The starting design was an antibody Fv with no reliably predicted position on its target, a protein annotated as Bacteriocin-protection, YdeI or OmpD-Associated (possibly a single domain of it). Every structure and binding outcome here came from computation, with nothing measured.

Target sequence: MPDDIRKALKDRGLYGKYEERPPYQQNDYIGWIDQAKREGTRDKRIRHMLDELEAGGLYMKTRWTG

Starting design: VH: QVQLQQPGAELVKPGASVKLSCKASGYIFTPGRYHWVKQRPGRGLEWIGRILEDVDWTKYNEKFKSKATLTVDKPSSTAYMQLSSLTSEDSAVYYCARNDVHSPVLGAYWGQGTTVTVSS VL: QAVVTQESALTTSPGETVTLTCRSSTGVVKKNNGANWVQEKPDHLFTGLIGGTSKRAPGVPARFSGSLIGNKAALTITGAQTEDEAIYFCALNYNLVVVFGGGTKLTVL

This is the structural model for those sequences.
Amino acid sequence: MPDDIRKALKDRGLYGKYEERPPYQQNDYIGWIDQAKREGTRDKRIRHMLDELEAGGLYMKTRWTG
Amino acid sequence: QVQLQQPGAELVKPGASVKLSCKASGYIFTPGRYHWVKQRPGRGLEWIGRILEDVDWTKYNEKFKSKATLTVDKPSSTAYMQLSSLTSEDSAVYYCARNDVHSPVLGAYWGQGTTVTVSS
Amino acid sequence: QAVVTQESALTTSPGETVTLTCRSSTGVVKKNNGANWVQEKPDHLFTGLIGGTSKRAPGVPARFSGSLIGNKAALTITGAQTEDEAIYFCALNYNLVVVFGGGTKLTVL
């Protein structure tokens, strides 16, 4: 896990919710964030992941009831 | 129960492009994840890439990144793979596989495959 | 690139338990490798059986189970049936890249 993503998860208290997600969702979030070429896009994708983890029931804009 | 319809065969010339389709039908209640897989005789299965229906995000095997382009048309529930600059190495059977986007199963449902033959 | 290795062939009999294995060249197969098992029957009939190591696809009979055993992923068929004669591929995920094994031909005699 990249250091900036780990810090963002910890700063918002969402690391536990991230770890509760199935491995494929964890992998998809990290891979999606890492595919961003620009720092601004990367930051938006990190915020998107954090918002979905906080709200629950969402994974990559798709309803998930896990 | 979801069914994936692929054309059976495509005969194409070297240097051309082909766009393969994969139409999902049946009881589809959630957005899908589509995977594309290449099979050559004696060579097993090669994963080409995947596309998520509701997110503008596609992941490719690096081997195929300049060969394949994956798209999806949500209204028709049809996934597409375009193969460019065809050579004899591209002659193979190409499968699409789908499952609901929130399932860890790569593809619960598979198409019957499209046989692409590249010949001069 | 990682290499995924499976037994090339196995033979079993109806009613017996058989285990197919899936080994990674990079080391121990873990949950984040998201092991998948796919069945191929004659005329290119592919069916997804298992994903995420142990999650059965809808409609897959309960005799099929997935697990991690030692350093490998495993597909266990408890009470094999004659219709289970097929080729079984495993696939492992490496940072979103999926790698298939060479497949195991299962014969049920």
């Amino acid at each position: 896990m990249p250091d900036d993503i780990r810090k963002a998860l910890k700063d918002r208290g969402l690391y536990g919710k991230y770890e509760e997600r199935p491995p494929y969702q964890q992998n998809d979030y990290i891979g999606w964030i890492d595919q961003a070429k620009r720092e601004g896009t990367r930051d938006k994708r990190i915020r998107h992941m954090l918002d979905e983890l906080e709200a629950g029931g969402l994974y990559m804009k798709t309803r998930w009831t896990g | 129960q979801v069914q994936l319809q692929q054309p059976g065969a495509e005969l194409v010339k070297p240097g051309a492009s082909v766009k393969l389709s994969c139409k999902a039908s049946g009881y589809i209640f959630t957005p899908g994840r589509y995977h594309w897989v290449k099979q050559r005789p004696g060579r097993g299965l090669e994963w080409i890439g995947r596309i998520l229906e509701d997110v503008d995000w596609t992941k490719y095997n690096e081997k195929f990144k300049s060969k394949a382009t994956l798209t999806v048309d949500k209204p028709s529930s049809t996934a597409y793979m375009q193969l460019s600059s065809l050579t004899s190495e591209d002659s193979a059977v190409y499968y699409c596989a789908r499952n609901d986007v929130h399932s860890p199963v790569l593809g619960a449902y598979w198409g019957q495959g499209t046989t692409v033959t590249v010949s001069s | 690139q990682a290499v995924v290795t499976q037994e090339s062939a196995l033979t079993t009999s109806p009613g017996e338990t058989v285990t197919l294995t899936c080994r990674s060249s990079t080391g121990v197969v873990k949950k984040n490798n998201g092991a998948n098992w796919v069945q191929e029957k004659p005329d290119h009939l592919f069916t997804g059986l298992i994903g995420g190591t142990s999650k059965r696809a809808p409609g897959v009979p309960a005799r099929f189970s997935g697990s991690l055993i030692g350093n490998k992923a495993a597909l266990t068929i408890t009470g094999a049936q004659t219709e289970d004669e097929a080729i079984y591929f495993c696939a492992l995920n490496y940072n979103l890249v999926v790698v298939f094994g060479g497949g195991t031909k299962l014969t049920v005699l």

Residues are numbered sequentially along each chain, and the antibody's are labelled heavy or light. Each mutant was built on and compared with the best design so far, called the template.

## Heavy R50Y

The binder with heavy R50Y was predicted to be a weaker hit than the template. The change replaced a positive charge in CDR-H2 with an aromatic ring. Neither version had a trustworthy pose, so contacts could not explain the loss.

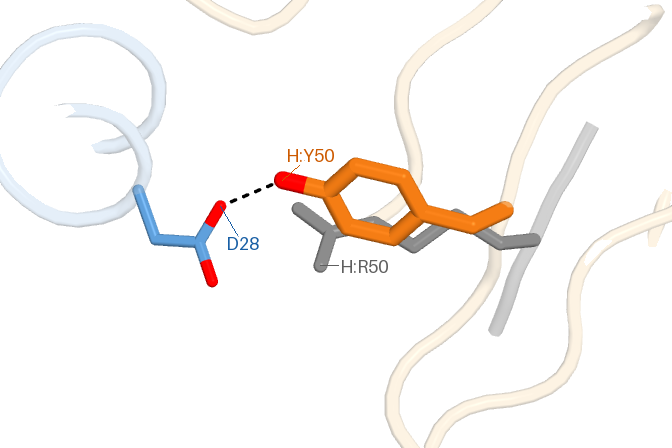
Heavy R50Y near target Asp28, with the old side chain in gray, the new one in orange and the target in blue. The close-ups each come from a single predicted structure, whose polar contacts are dashed; the text follows the consensus of the predictions, so the two can differ.

## Heavy P31R

In silico, heavy P31R lowered affinity for the target. A rigid proline in CDR-H1 became a long, charged arginine, but the antibody's placement stayed uncertain, as did the cause.

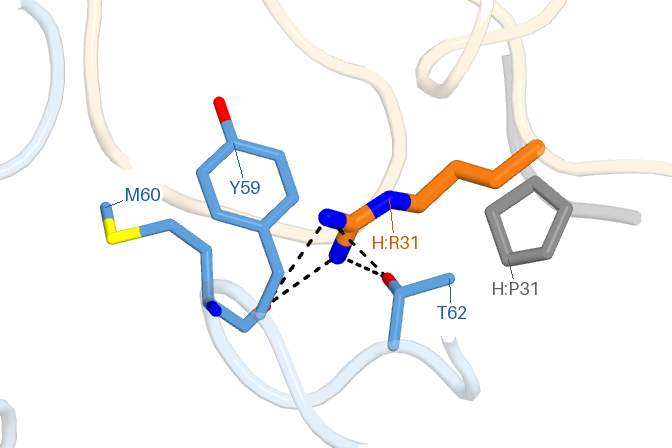
Heavy P31R with target Tyr59, Met60 and Thr62.

## Heavy P104L

When heavy P104L was introduced into the template, predicted binding declined. Losing proline may have loosened CDR-H3, although there was no dependable pose to support that idea. The starting design remained the template.

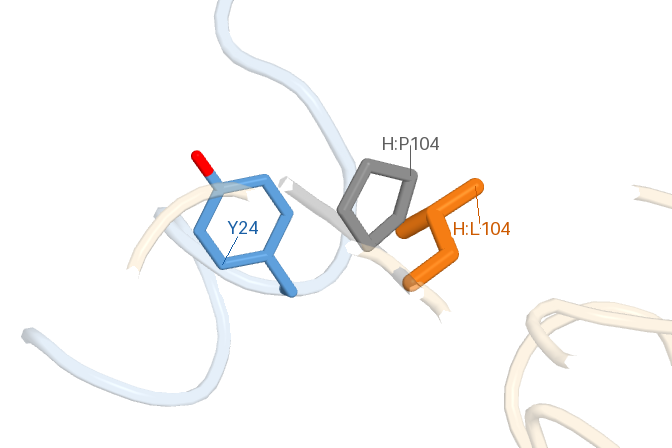
Heavy P104L with target Tyr24.

## Heavy D54S

The heavy D54S change was predicted to leave the antibody far better able to bind. A defined pose emerged, in which heavy Ser54 of CDR-H2 hydrogen-bonded to the backbone of target Met60. Serine's small, neutral hydroxyl can approach a backbone without the cost of burying a charge, which probably suited this target loop better than aspartate. This mutant became the template.

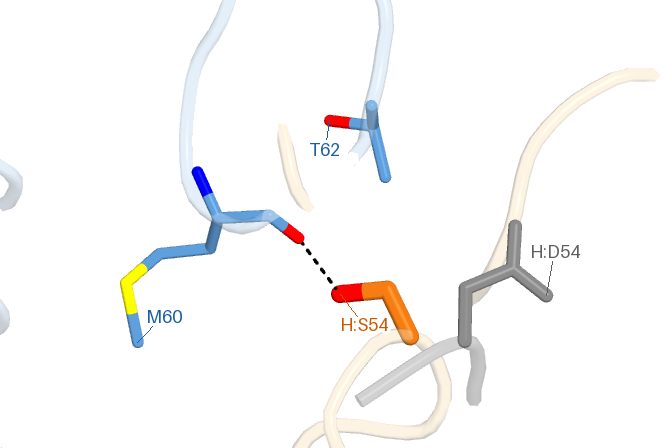
Heavy D54S with target Met60 and Thr62.

## Heavy H102S

With heavy H102S, the binder was a stronger predicted hit than the template. The histidine, in CDR-H3, had rested against target Thr62, Arg63 and Trp64 and hydrogen-bonded to the Arg63 backbone. Serine kept only the Trp64 contact, along with this position's backbone hydrogen bond to target Tyr24.

New packing appeared elsewhere: heavy Val55 met target Trp32, heavy Val101 met target Tyr59, and light Leu96 met target Asp28. The smaller residue may have let the surrounding loops settle closer. The change was carried forward.

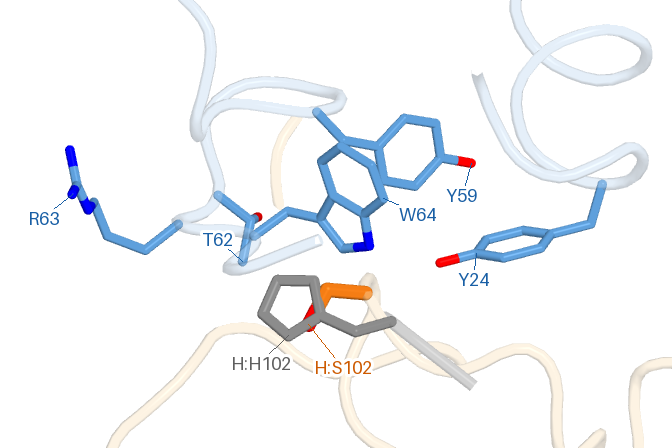
Heavy H102S with target Tyr24, Thr62, Arg63 and Trp64.

## Heavy S54D and P104V

In silico, heavy S54D with heavy P104V sharply lowered affinity. In the template, the serine had bonded to the backbone of target Met60 and the proline had leaned on target Tyr24, but the mutant had no reliable pose. The earlier gain from D54S made the returning aspartate a likely contributor, though valine's share could not be separated.

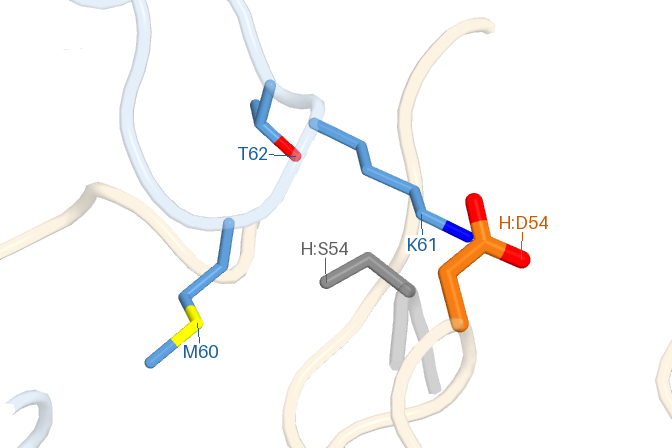
Heavy S54D with target Met60, Lys61 and Thr62.

## Heavy V101T and light K31E

When heavy V101T and light K31E were introduced, predicted binding held roughly steady. Threonine, similar in shape to valine, preserved the packing against target Tyr59 and Thr62. Light position 31, in CDR-L1, only grazed target Pro23 with either charge, suggesting that it lay at the rim of the interface. Neither change was kept.

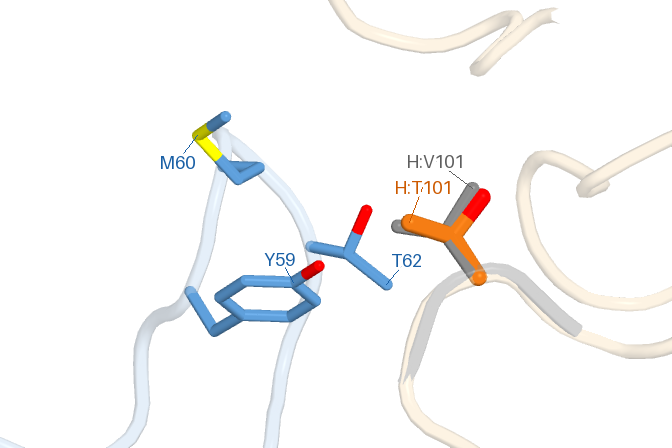
Heavy V101T with target Tyr59, Met60 and Thr62.

## Light V97T

The light V97T mutant was expected to bind about as well as the template. Neither residue at this CDR-L3 position made lasting contact with the target. A backbone hydrogen bond from light Asn32 to target Asn27 disappeared at no evident cost, and the template stayed as it was.

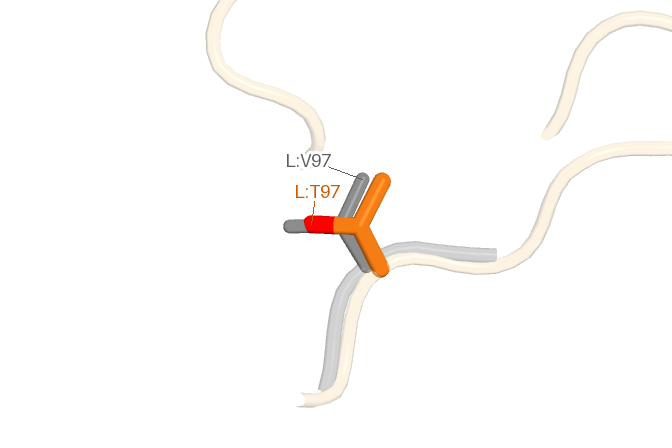
Light V97T, with no target residue near enough to be drawn.

## Heavy S54I

The binder carrying heavy S54I was modelled as a weaker hit. Isoleucine lay against target Lys61 but had no hydroxyl to bond with the Met60 backbone. Heavy Val101 also lost its packing with target Tyr59, light Leu96 its packing with target Gly31, and light Asn32 its bond to target Asn27. A larger, nonpolar side chain here seemed to disturb the seating of both chains.

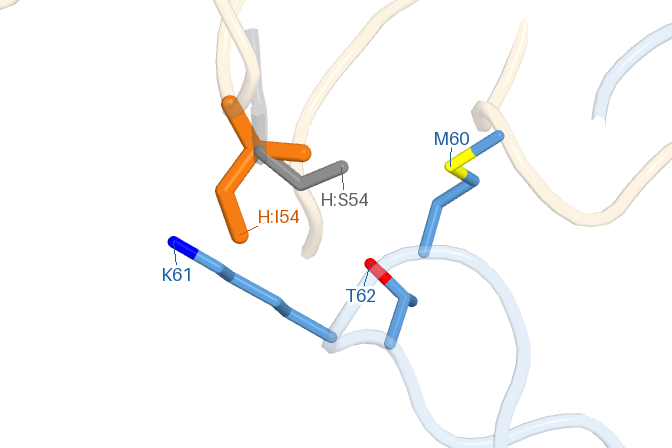
Heavy S54I with target Met60, Lys61 and Thr62.

## Heavy S54H and D56G

Together, heavy S54H and heavy D56G greatly lowered computed affinity. The antibody could no longer be placed with confidence. Histidine may have been too bulky for the spot where serine had bonded to target Met60. Heavy Asp56 had made no persistent target contact, but glycine could have made CDR-H2 more flexible, so either change might have contributed.

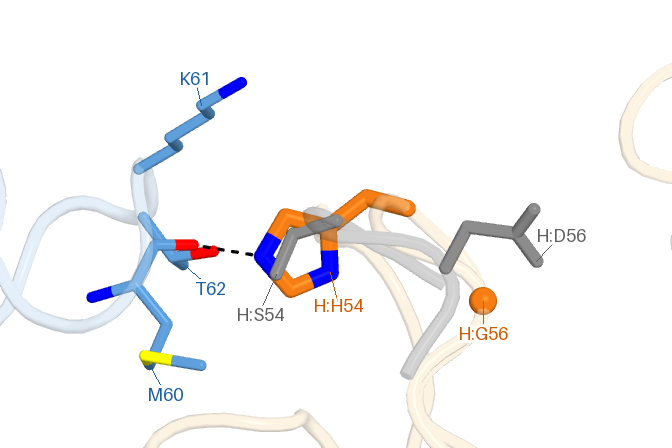
Heavy S54H and D56G with target Met60, Lys61 and Thr62.

## Heavy V101M and light L96N

When heavy V101M and light L96N entered the template, predicted binding improved. Heavy Met101 kept valine's packing against target Tyr59, gave up Thr62 and gained a hydrogen bond from its own backbone to target Tyr24. In CDR-L3, light Leu96 had rested on target Asn27, Asp28 and Gly31, whereas asparagine hydrogen-bonded to the Asn27 backbone and to Asp28.

An amide plausibly suited that polar stretch of helix better than leucine, but neither change was tested alone. Despite losing a salt bridge between heavy Arg50 and target Asp28, the double mutant became the template.

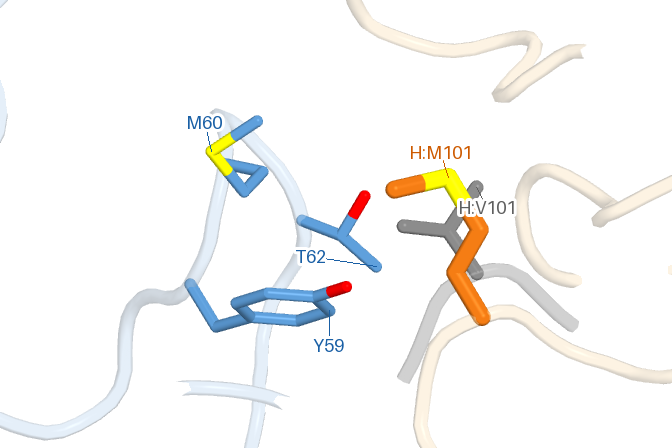
Heavy V101M with target Tyr59, Met60 and Thr62.

## Heavy W57V and S103I

Heavy W57V with heavy S103I was predicted to leave the antibody much less able to bind. Heavy Trp57, in CDR-H2, had spread across target Asp28, Gly31, Trp32, Gln35 and Met60 and hydrogen-bonded to Gln35. Valine reached only Trp32. Heavy position 103, in CDR-H3, merely brushed target Tyr24 before and after, so the missing indole ring was a plausible cause, though not an isolated one.

Heavy Pro31 also parted from target Thr62, and light Asn96 lost its bond to target Asp28. New salt bridges from heavy Arg33 and Arg50 to that aspartate did not compensate, nor did packing between heavy Leu52 and target Met60.

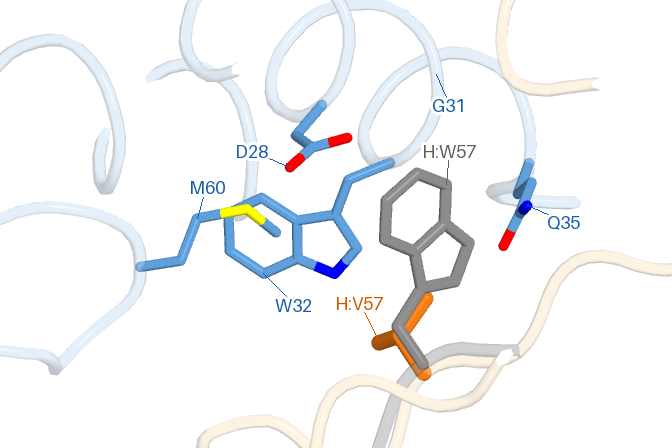
Heavy W57V with target Asp28, Gly31, Trp32, Gln35 and Met60.

## Heavy P31F and R33P

The binder with heavy P31F and heavy R33P was a far weaker predicted hit. Heavy Pro31 had sat against target Thr62, which phenylalanine scarcely reached. Heavy Arg33 had skimmed target Tyr24, Asp28 and Tyr59, while its replacement made no consistent contact. The pose shifted as well, perhaps because relocating a proline reshaped CDR-H1.

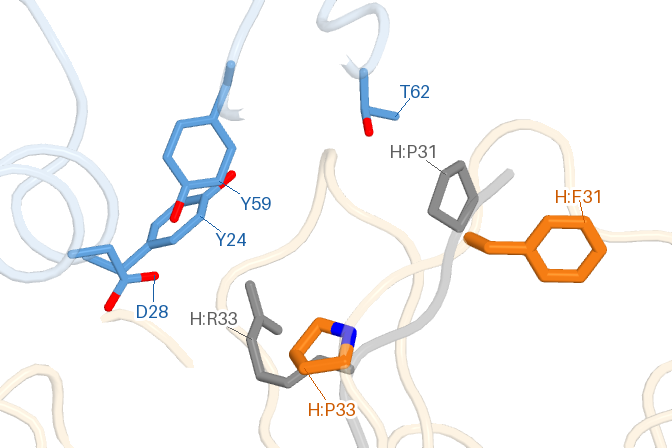
Heavy P31F and R33P with target Tyr24, Asp28, Tyr59 and Thr62.

## Heavy T58S

In silico, heavy T58S left affinity essentially unaltered. Both residues at this CDR-H2 position bonded to target Gln35 through their own backbone, which probably made threonine's methyl group dispensable. The template kept threonine.

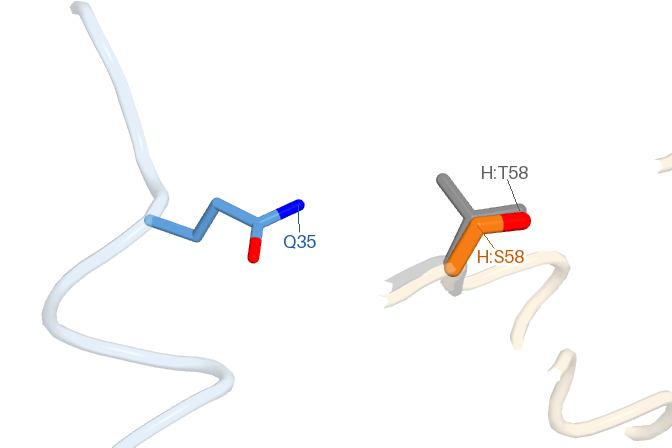
Heavy T58S with target Gln35.

## Light N96R

When light N96R was introduced, predicted binding fell steeply. Arginine retained the bond to the backbone of target Asn27 and lay against Asn27 and Gly31, but lost the hydrogen bond to Asp28. Light Asn32 also lost its bond to target Asn27, while heavy Arg50 regained its salt bridge with target Asp28. Fit seemed to matter more than charge, with arginine probably too long to reproduce asparagine's bonding.

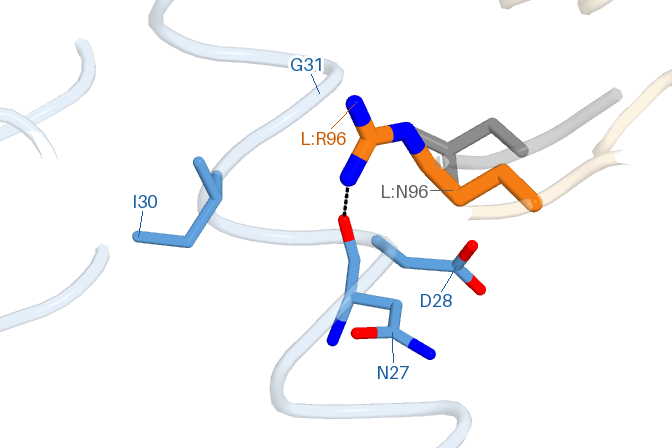
Light N96R with target Asn27, Asp28, Ile30 and Gly31.

## Heavy S103A

The heavy S103A change was expected to leave the antibody about as able to bind as before. Serine and alanine each made only glancing contact with target Tyr24, suggesting that the hydroxyl added little. The change was not adopted.

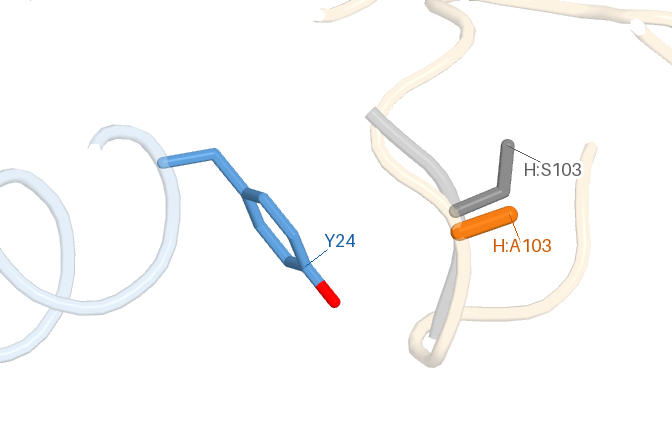
Heavy S103A with target Tyr24.

## The final design

The best design carried heavy D54S, V101M and H102S together with light L96N. It had a confidently modelled interface and was predicted to bind far better than the starting design.

Final design: VH: QVQLQQPGAELVKPGASVKLSCKASGYIFTPGRYHWVKQRPGRGLEWIGRILESVDWTKYNEKFKSKATLTVDKPSSTAYMQLSSLTSEDSAVYYCARNDMSSPVLGAYWGQGTTVTVSS VL: QAVVTQESALTTSPGETVTLTCRSSTGVVKKNNGANWVQEKPDHLFTGLIGGTSKRAPGVPARFSGSLIGNKAALTITGAQTEDEAIYFCALNYNNVVVFGGGTKLTVL

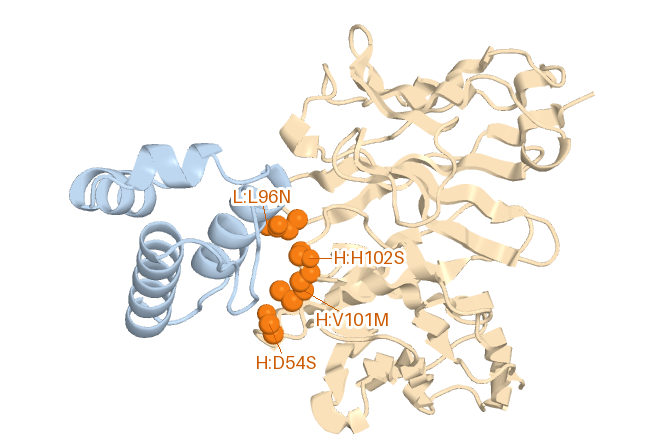
The final complex, with the target in pale blue, the binder in pale orange and side chains that differ from the start as orange spheres.

## What the predictions favored

The favored binder spanned two parts of the target: a helical surface from Pro23 to Gln35, and the loop beginning at Tyr59. Against the loop, the clearest preference was for a small, neutral hydrogen-bonding residue at heavy 54, where the final serine bonded to the backbone of target Met60 and to Thr62. Heavy Val55 and the broad aromatic ring of heavy Trp57 bridged helix and loop, while heavy Pro31 rested on target Thr62.

In CDR-H3, the predictions preferred serine to the larger histidine at heavy 102. The backbones of heavy Met101 and Ser102 bonded to target Tyr24, with heavy Pro104 packed against it and the methionine against target Tyr59. At light 96, a compact amide bonding to target Asn27 and Asp28 was favored over arginine and, when paired with heavy Met101, over leucine.

The predictions argued against aspartate or bulky residues at heavy 54, and against the paired changes that removed heavy Trp57 or relocated the CDR-H1 proline. Salt bridges to target Asp28 did not rescue mutants that lost other contacts. The tolerated changes at light 31, light 97, heavy 58 and heavy 103 brought no predicted gain, which suggested that close fit and well-placed hydrogen bonds in the core of the interface mattered most.